Biochemist: The binder covers an exposed strand and the neighbouring loops of its target, an AIM24 family protein.

The target sequence is: MRNGITKVLAGRRVESVSGGGRLDLTLDGPVTVRVAHEFRFAAPSFAAPAEVEHFFPALTFRPTATLLALVGRTVDSARITLAGGLELGFTGGGALSVPPHAQLAPWSVVTPDGAVCAGLPGGEVSWIEAETGPGEE

The starting minibinder is: MELIGKYTIILEDEETGEEFRAYIDIYSEDPEKPDEIYANMRQDREPNEEMESVIKEAFKRILAEYAQ

Modelled complex:
Amino acid sequence: MRNGITKVLAGRRVESVSGGGRLDLTLDGPVTVRVAHEFRFAAPSFAAPAEVEHFFPALTFRPTATLLALVGRTVDSARITLAGGLELGFTGGGALSVPPHAQLAPWSVVTPDGAVCAGLPGGEVSWIEAETGPGEE
Amino acid sequence: MELIGKYTIILEDEETGEEFRAYIDIYSEDPEKPDEIYANMRQDREPNEEMESVIKEAFKRILAEYAQ
Repeated sequence: MRNGITKVLAGRRVESVSGGGRLDLTLDGPVTVRVAHEFRFAAPSFAAPAEVEHFFPALTFRPTATLLALVGRTVDSARITLAGGLELGFTGGGALSVPPHAQLAPWSVVTPDGAVCAGLPGGEVSWIEAETGPGEE
Repeated sequence: MELIGKYTIILEDEETGEEFRAYIDIYSEDPEKPDEIYANMRQDREPNEEMESVIKEAFKRILAEYAQ
């Protein structure tokens, strides 16, 4: 498995953050990061320790002001952890982390053409490549 | 004691739409022994069973980060 998630997500501007039955983080493209069960958000802070907000979209949630402040910022790092979680860093210093889950698919990355990448139950990661360009047919 | 971790668990009560918060503060009892910690948890009000289950799981995950 190649860690191509940086190529999909980094450099994209956050267009919206919505809650409800899951987190939808919509980036320009459009590309949407969906989080189904839980995540953490550490707001940018010079104070120690930084305050970490822990959310559970499965119980319906409303984004906080600190999470909504991501709108207009850019993803400056993205990685899939060894355990199958997803971590995003943002300009201005905020960090979002999604842990793997044993029984549920915890996160996915989707475009209008369908899913690109998803965390699977148990920490596996599914990578669905978009149709390749003309030079690779 | 020194505060070394500060977490807020944020839930929404589906029946009322009201936000529910639980707060977990992690302290180091001895800075020379960082694995010796004390955790304090406070919450807005009595959680229902579903919220309580989620809070307990979140608390376990937070504590596990300090086990190693």

How do they fit together?

Structural biologist: The binder's first strand pairs with the backbone of target Val52 and His54. Its helix covers target Phe56 and Leu59 and forms salt bridges with target Glu38 and Arg40. All structures and outcomes here are computed predictions about the interface, not measurements. Each binder mutant is built on and compared with the reference, the best design so far.

Biochemist: Does V54A+E65D sacrifice binding strength?

Structural biologist: No, predicted strength is about the same, and the start remains the reference. On the binder's helix, the smaller Ala54 loses target Leu59 but keeps Phe56, while Asp65 retains the bridge to target Arg40. Binder Ile9 leaves target Phe56 as binder Glu57 reaches it, perhaps compensating.

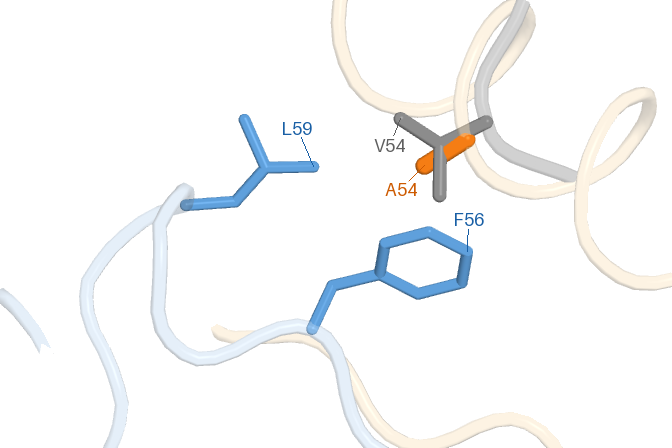
V54A is shown with the old side chain gray, the new one orange, and target Phe56 and Leu59 blue. These views use one predicted model apiece and draw its polar contacts as dashes; the discussion ignores those that don't recur across predictions.

Biochemist: Is binding lost with L11Y+I62Q?

Structural biologist: Yes, predicted binding declines sharply, leaving no reliable pose. Binder Leu11 normally rests on target Phe56 and Leu59, and binder Ile62 grazes target Arg40 and His54. Adding polar groups at either hydrophobic position may be costly.

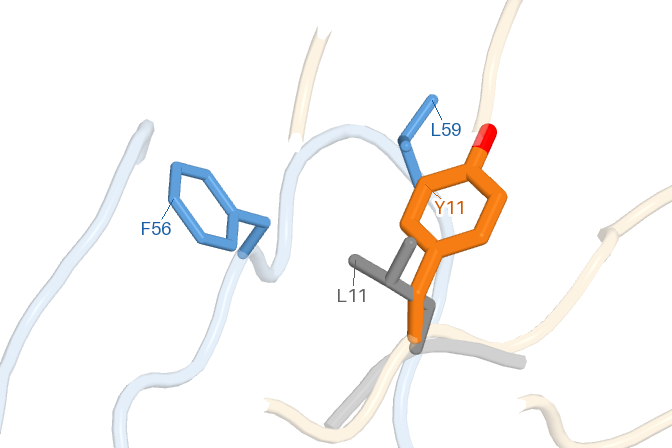
L11Y is overlaid on the reference pose beside target Phe56 and Leu59.

Biochemist: Is K6L+I62P a stronger binder than the reference, or a weaker one?

Structural biologist: A much weaker one in the prediction, which cannot place it confidently. Binder Lys6 normally lies against target Glu51. Leucine removes that complementary charge, and proline may disrupt the binder's helix.

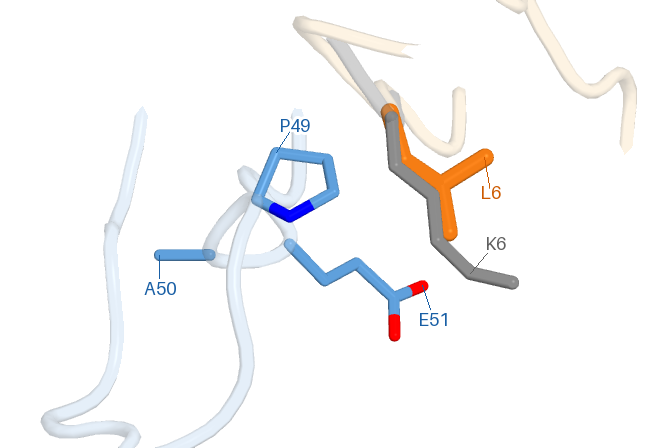
K6L is shown with target Pro49, Ala50 and Glu51.

Biochemist: Is L3I+Y7L+R61Y bad news for binding?

Structural biologist: Yes, the prediction is very bad news, with no dependable pose. In the reference, binder Leu3 and Tyr7 touch target Pro49 and Val52 respectively. Tyrosine cannot replace binder Arg61's salt bridge to target Glu38, though any of these mutations could contribute.

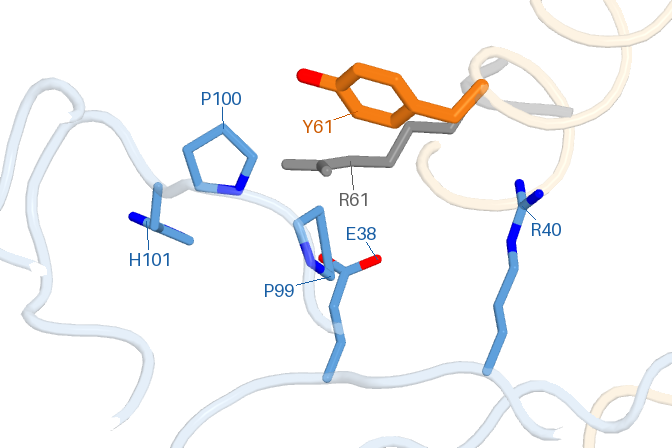
R61Y is overlaid on the reference pose near target Glu38 and Arg40.

Biochemist: Would you expect T8I+V54I to help the binder engage?

Structural biologist: No, I expect it to hinder engagement. Binder Ile8 keeps the backbone pairing but trades threonine's hydrogen bond to target Glu51 for packing. Binder Ile54 meets target Phe56 and Leu59 as valine does, so the contacts do not settle the cause.

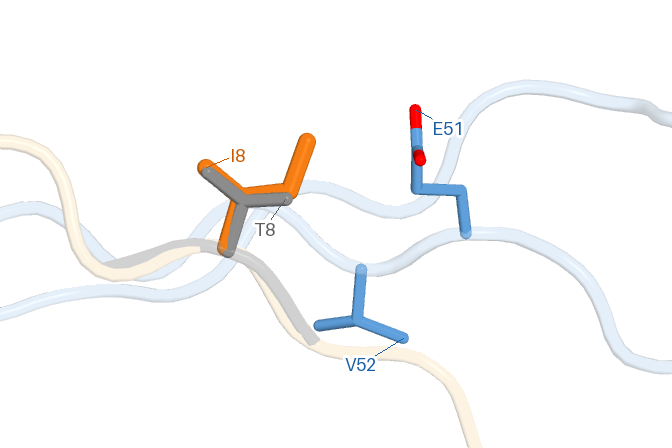
T8I is shown with target Glu51 and Val52.

Biochemist: Does Y7V+T8I+I37V sacrifice strength?

Structural biologist: No, predicted strength improves greatly, and this becomes the reference. Binder position 7 shifts from target Val52 to His54, which binder Ile62 now also presses against. Binder Ile8 again packs against target Glu51, and binder Val37 sits in a loop without steady target contact. Removing the bulky tyrosine may let strand and helix close around target His54, but no mutation is isolated.

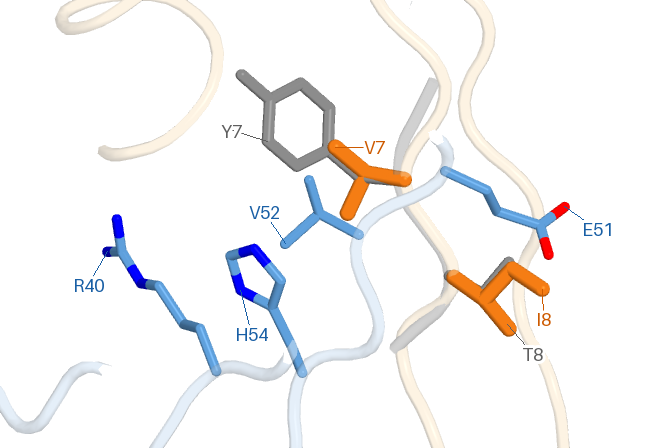
T8I and Y7V are shown with target Arg40, Glu51, Val52 and His54.

Biochemist: Is binding lost with L11K+R21N+E50D?

Structural biologist: Yes, modelled binding falls steeply and the placement becomes uncertain. Lysine puts a charge where binder Leu11 meets target Phe56, probably a poor match. The other mutations shorten binder Arg21, which skims target Thr64, and binder Glu50, which touches target Leu59.

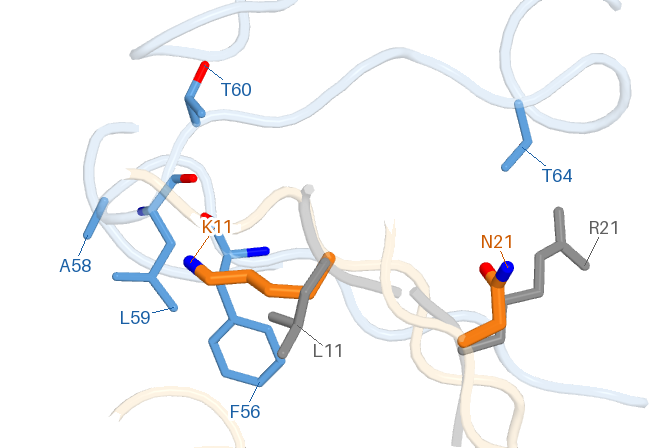
L11K and R21N are overlaid on the reference pose near target Phe56, Leu59 and Thr64.

Biochemist: Which describes E12K+R61K, stronger or weaker?

Structural biologist: Far weaker as computed, with no convincing pose. In the reference, binder Glu12 bridges to target Arg62, so reversing its charge probably brings repulsion. Binder Lys61 stays positive but may not reproduce arginine's bridge to target Glu38.

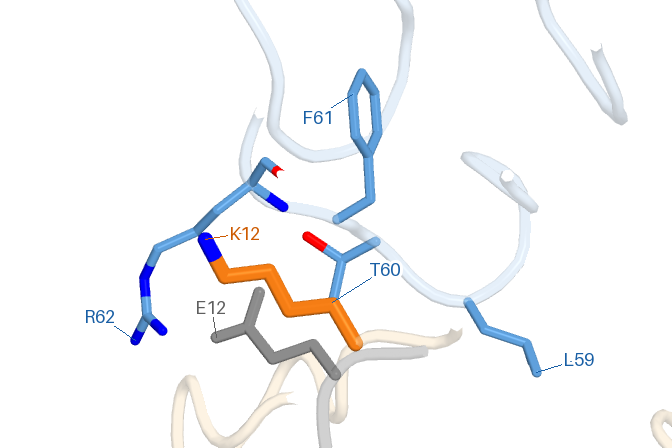
E12K is overlaid on the reference pose beside target Thr60 and Arg62.

Biochemist: Is E12A+E50A+E65R bad news?

Structural biologist: Yes, predicted binding is much worse, and no arrangement is trustworthy. The binder gives up glutamates that contact target Arg62, Leu59 and Arg40 respectively, and its new Arg65 may repel that last arginine.

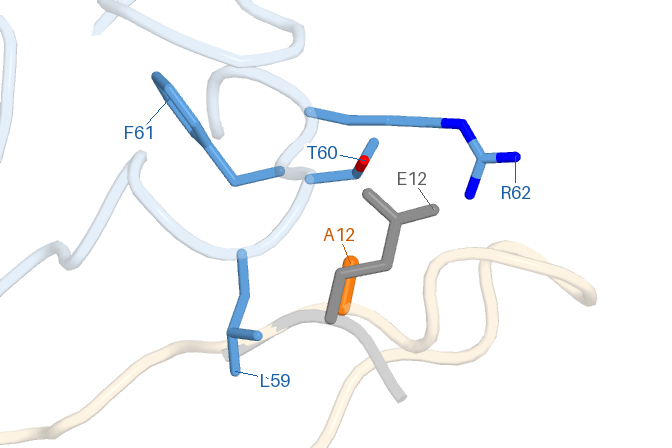
E12A is shown with target Thr60 and Arg62.

Biochemist: Should V7Y+I8S help engagement?

Structural biologist: No, it is predicted to hinder it. Binder Tyr7 returns from target His54 to Val52, and binder Ser8 hydrogen-bonds to target Glu51. This resembles the starting arrangement, and even a new salt bridge from binder Arg21 to target Glu53 does not make up the difference.

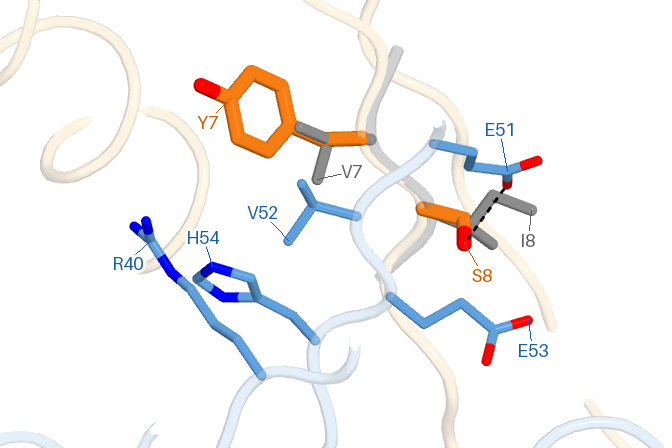
I8S and V7Y are shown with target Glu51, Val52 and His54.

Biochemist: Does I9V+R21Q+R61Q sacrifice strength?

Structural biologist: Yes, much predicted strength is sacrificed, and the pose is unresolved. Valine trims binder Ile9 where it meets target Phe56, and the glutamines remove positive charges. Binder Arg61's bridge to target Glu38 seems a greater loss than binder Arg21's glancing contact.

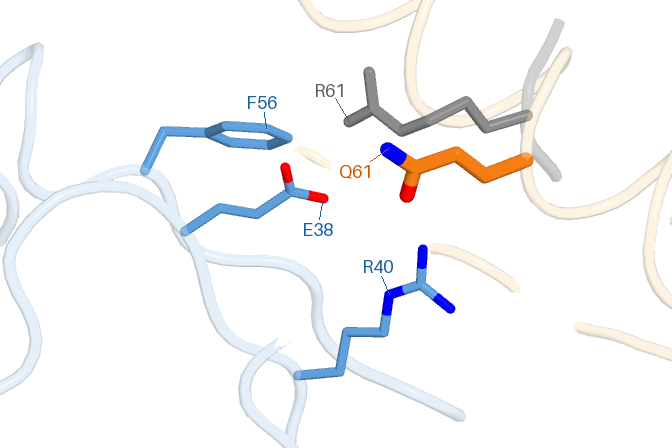
R61Q is overlaid on the reference pose near target Glu38, Arg40 and Phe56.

Biochemist: Is binding lost with I9A+E12Y?

Structural biologist: Yes, computed binding drops a long way. Binder Tyr12 touches target Thr60 and Arg62, but a hydrogen bond replaces the salt bridge. Binder Ala9 still reaches target Phe56, presumably burying less of it, and binder Val7 loses target His54.

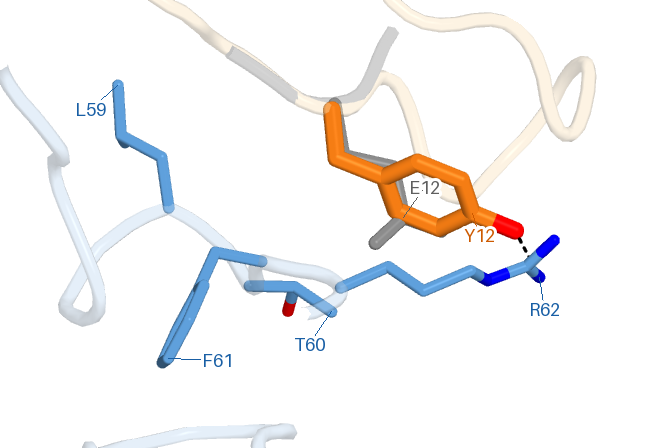
E12Y is shown with target Thr60 and Arg62.

Biochemist: Is V7Q+L11F+I62K stronger or weaker than the reference?

Structural biologist: Much weaker by prediction, with no secure placement. Binder Val7 and Ile62 both normally lean on target His54, and polar replacements may spoil that packing. Phenylalanine at binder position 11 could also crowd target Phe56.

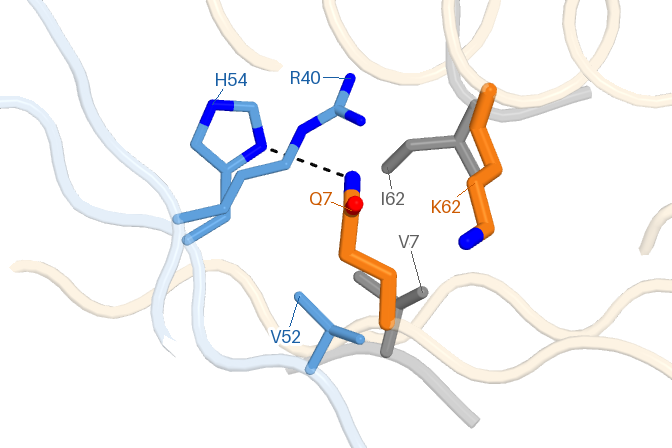
V7Q and I62K are shown with target Arg40, Val52 and His54.

Biochemist: Is I8V+V54I bad news for binding?

Structural biologist: Yes, very bad news in the model, though the contacts explain little. Both residues keep their partners, binder Val8 adds target Glu53, and binder Val7 loses target His54. Both mutants carrying V54I fare worse, hinting that extra bulk there fits poorly.

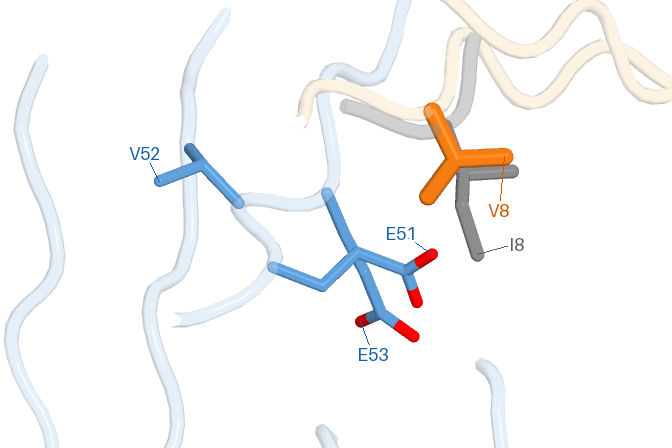
I8V is shown with target Glu51, Val52 and Glu53.

Biochemist: Would you expect K6D+I8F+E65D to help?

Structural biologist: No, I expect it to hinder engagement severely, and no clear pose emerges. Aspartate replaces binder Lys6 beside target Glu51, inviting repulsion, and binder Phe8 may be too bulky. E65D is tolerated alongside V54A, making it a less likely cause.

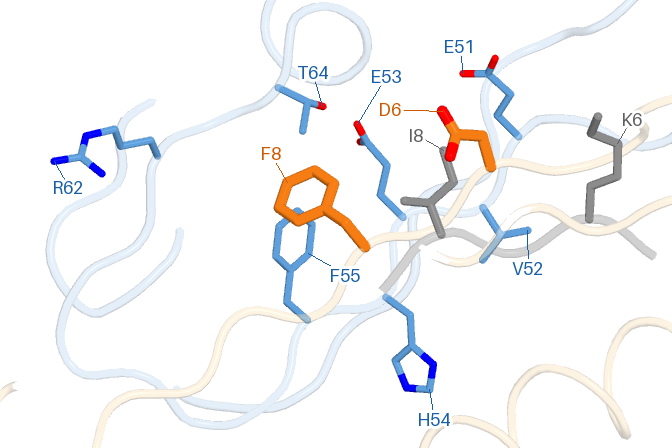
I8F and K6D are shown with target Glu51, Val52 and Glu53.

Biochemist: Does E12V+E29D sacrifice strength?

Structural biologist: Yes, the predicted loss is large. Binder Val12 keeps target Thr60 but cannot bridge to Arg62, and binder Glu50 leaves target Leu59. E29D is a conservative change in a loop with no steady target contact, so the missing bridge is the likelier explanation.

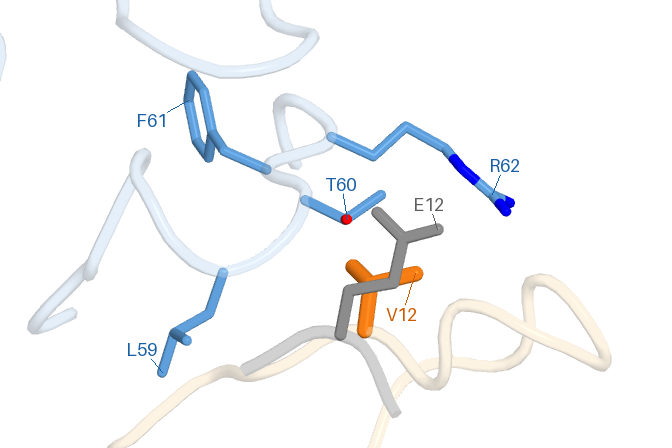
E12V is shown with target Leu59, Thr60 and Arg62.

Biochemist: Is binding lost with K6R+I10Y+E50M?

Structural biologist: Yes, modelled binding declines heavily, without a credible pose. Binder Ile10 normally fits against target Glu53 and Phe55, where tyrosine may be too large. The other mutations could also disturb contacts with target Pro49, Glu51 and Leu59.

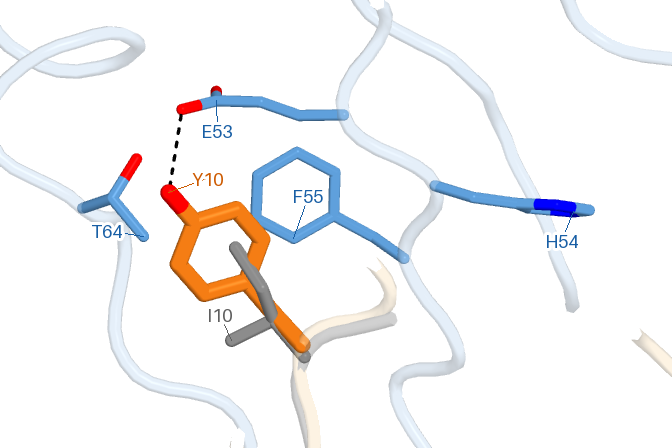
I10Y is shown with target Glu53, His54, Phe55 and Thr64.

Biochemist: Which describes V7H+N40V, stronger or weaker?

Structural biologist: Stronger by prediction, and it becomes the reference. Binder His7 keeps valine's contact with target His54, adds a hydrogen bond to it, and also reaches target Val52. That plausibly explains the gain, although binder Val40, without steady target contact, might help by stabilizing its own strand.

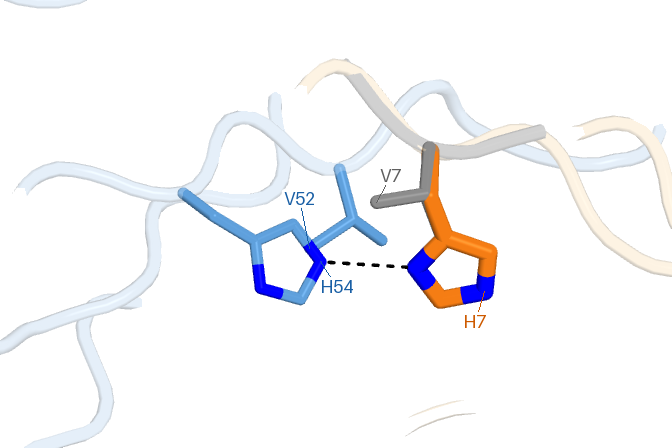
V7H is shown with target Val52 and His54.

Biochemist: Is G5L+I62N bad news?

Structural biologist: Yes, predicted binding is far worse. Binder Asn62 trades isoleucine's packing against target His54 for a hydrogen bond to target Arg40. Binder Leu5 touches target Ala50, and binder Lys6 gains a backbone hydrogen bond there, but these additions apparently cannot offset the lost packing.

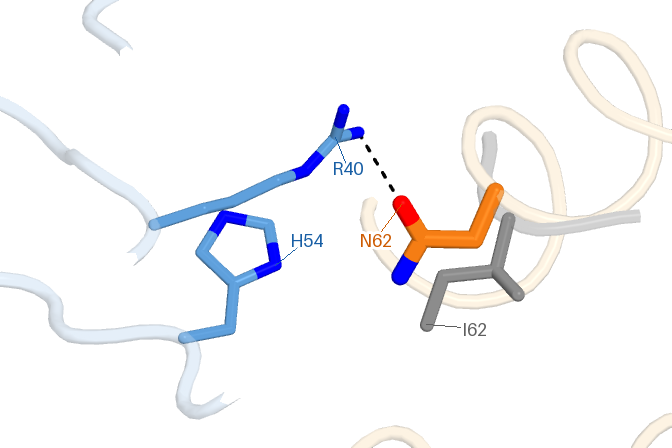
I62N is shown with target Arg40 and His54.

Biochemist: Which design is best overall?

Structural biologist: The one carrying Y7H+T8I+I37V+N40V, which has a confidently modelled interface and is predicted to bind far better than the start.

Its sequence is: MELIGKHIIILEDEETGEEFRAYIDIYSEDPEKPDEVYAVMRQDREPNEEMESVIKEAFKRILAEYAQ

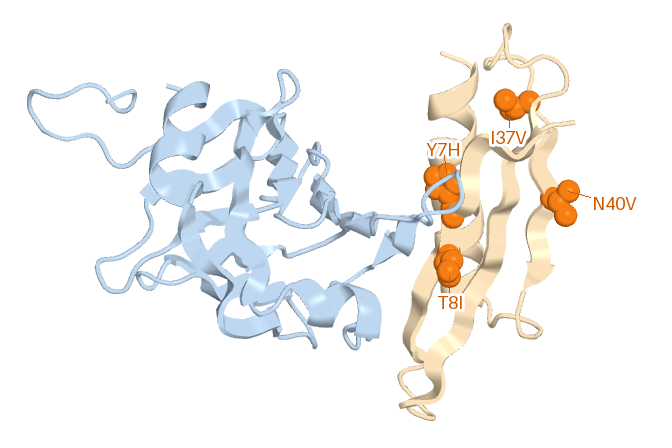
The final complex shows the target in pale blue and the binder in pale orange, with side chains that differ from the start as orange spheres.

Biochemist: What does this target want from a binder?

Structural biologist: The predictions favor a strand paired with target Val52 and His54, carrying histidine at binder position 7 and isoleucine at 8 and 10. They favor aliphatic packing from binder Ile9, Leu11 and Val54 around target Phe56, and from binder Ile62 against target His54. Complementary charges frame that patch: binder Glu12, Arg61 and Glu65 pair with target Arg62, Glu38 and Arg40 respectively.

Because the mutations come in combinations, individual preferences remain inferences. On the binder, the predictions argue against removing the charge at 12 or 61, placing an acid at 6, adding bulk at 10, 11 or 54, and putting a polar residue or proline at 62.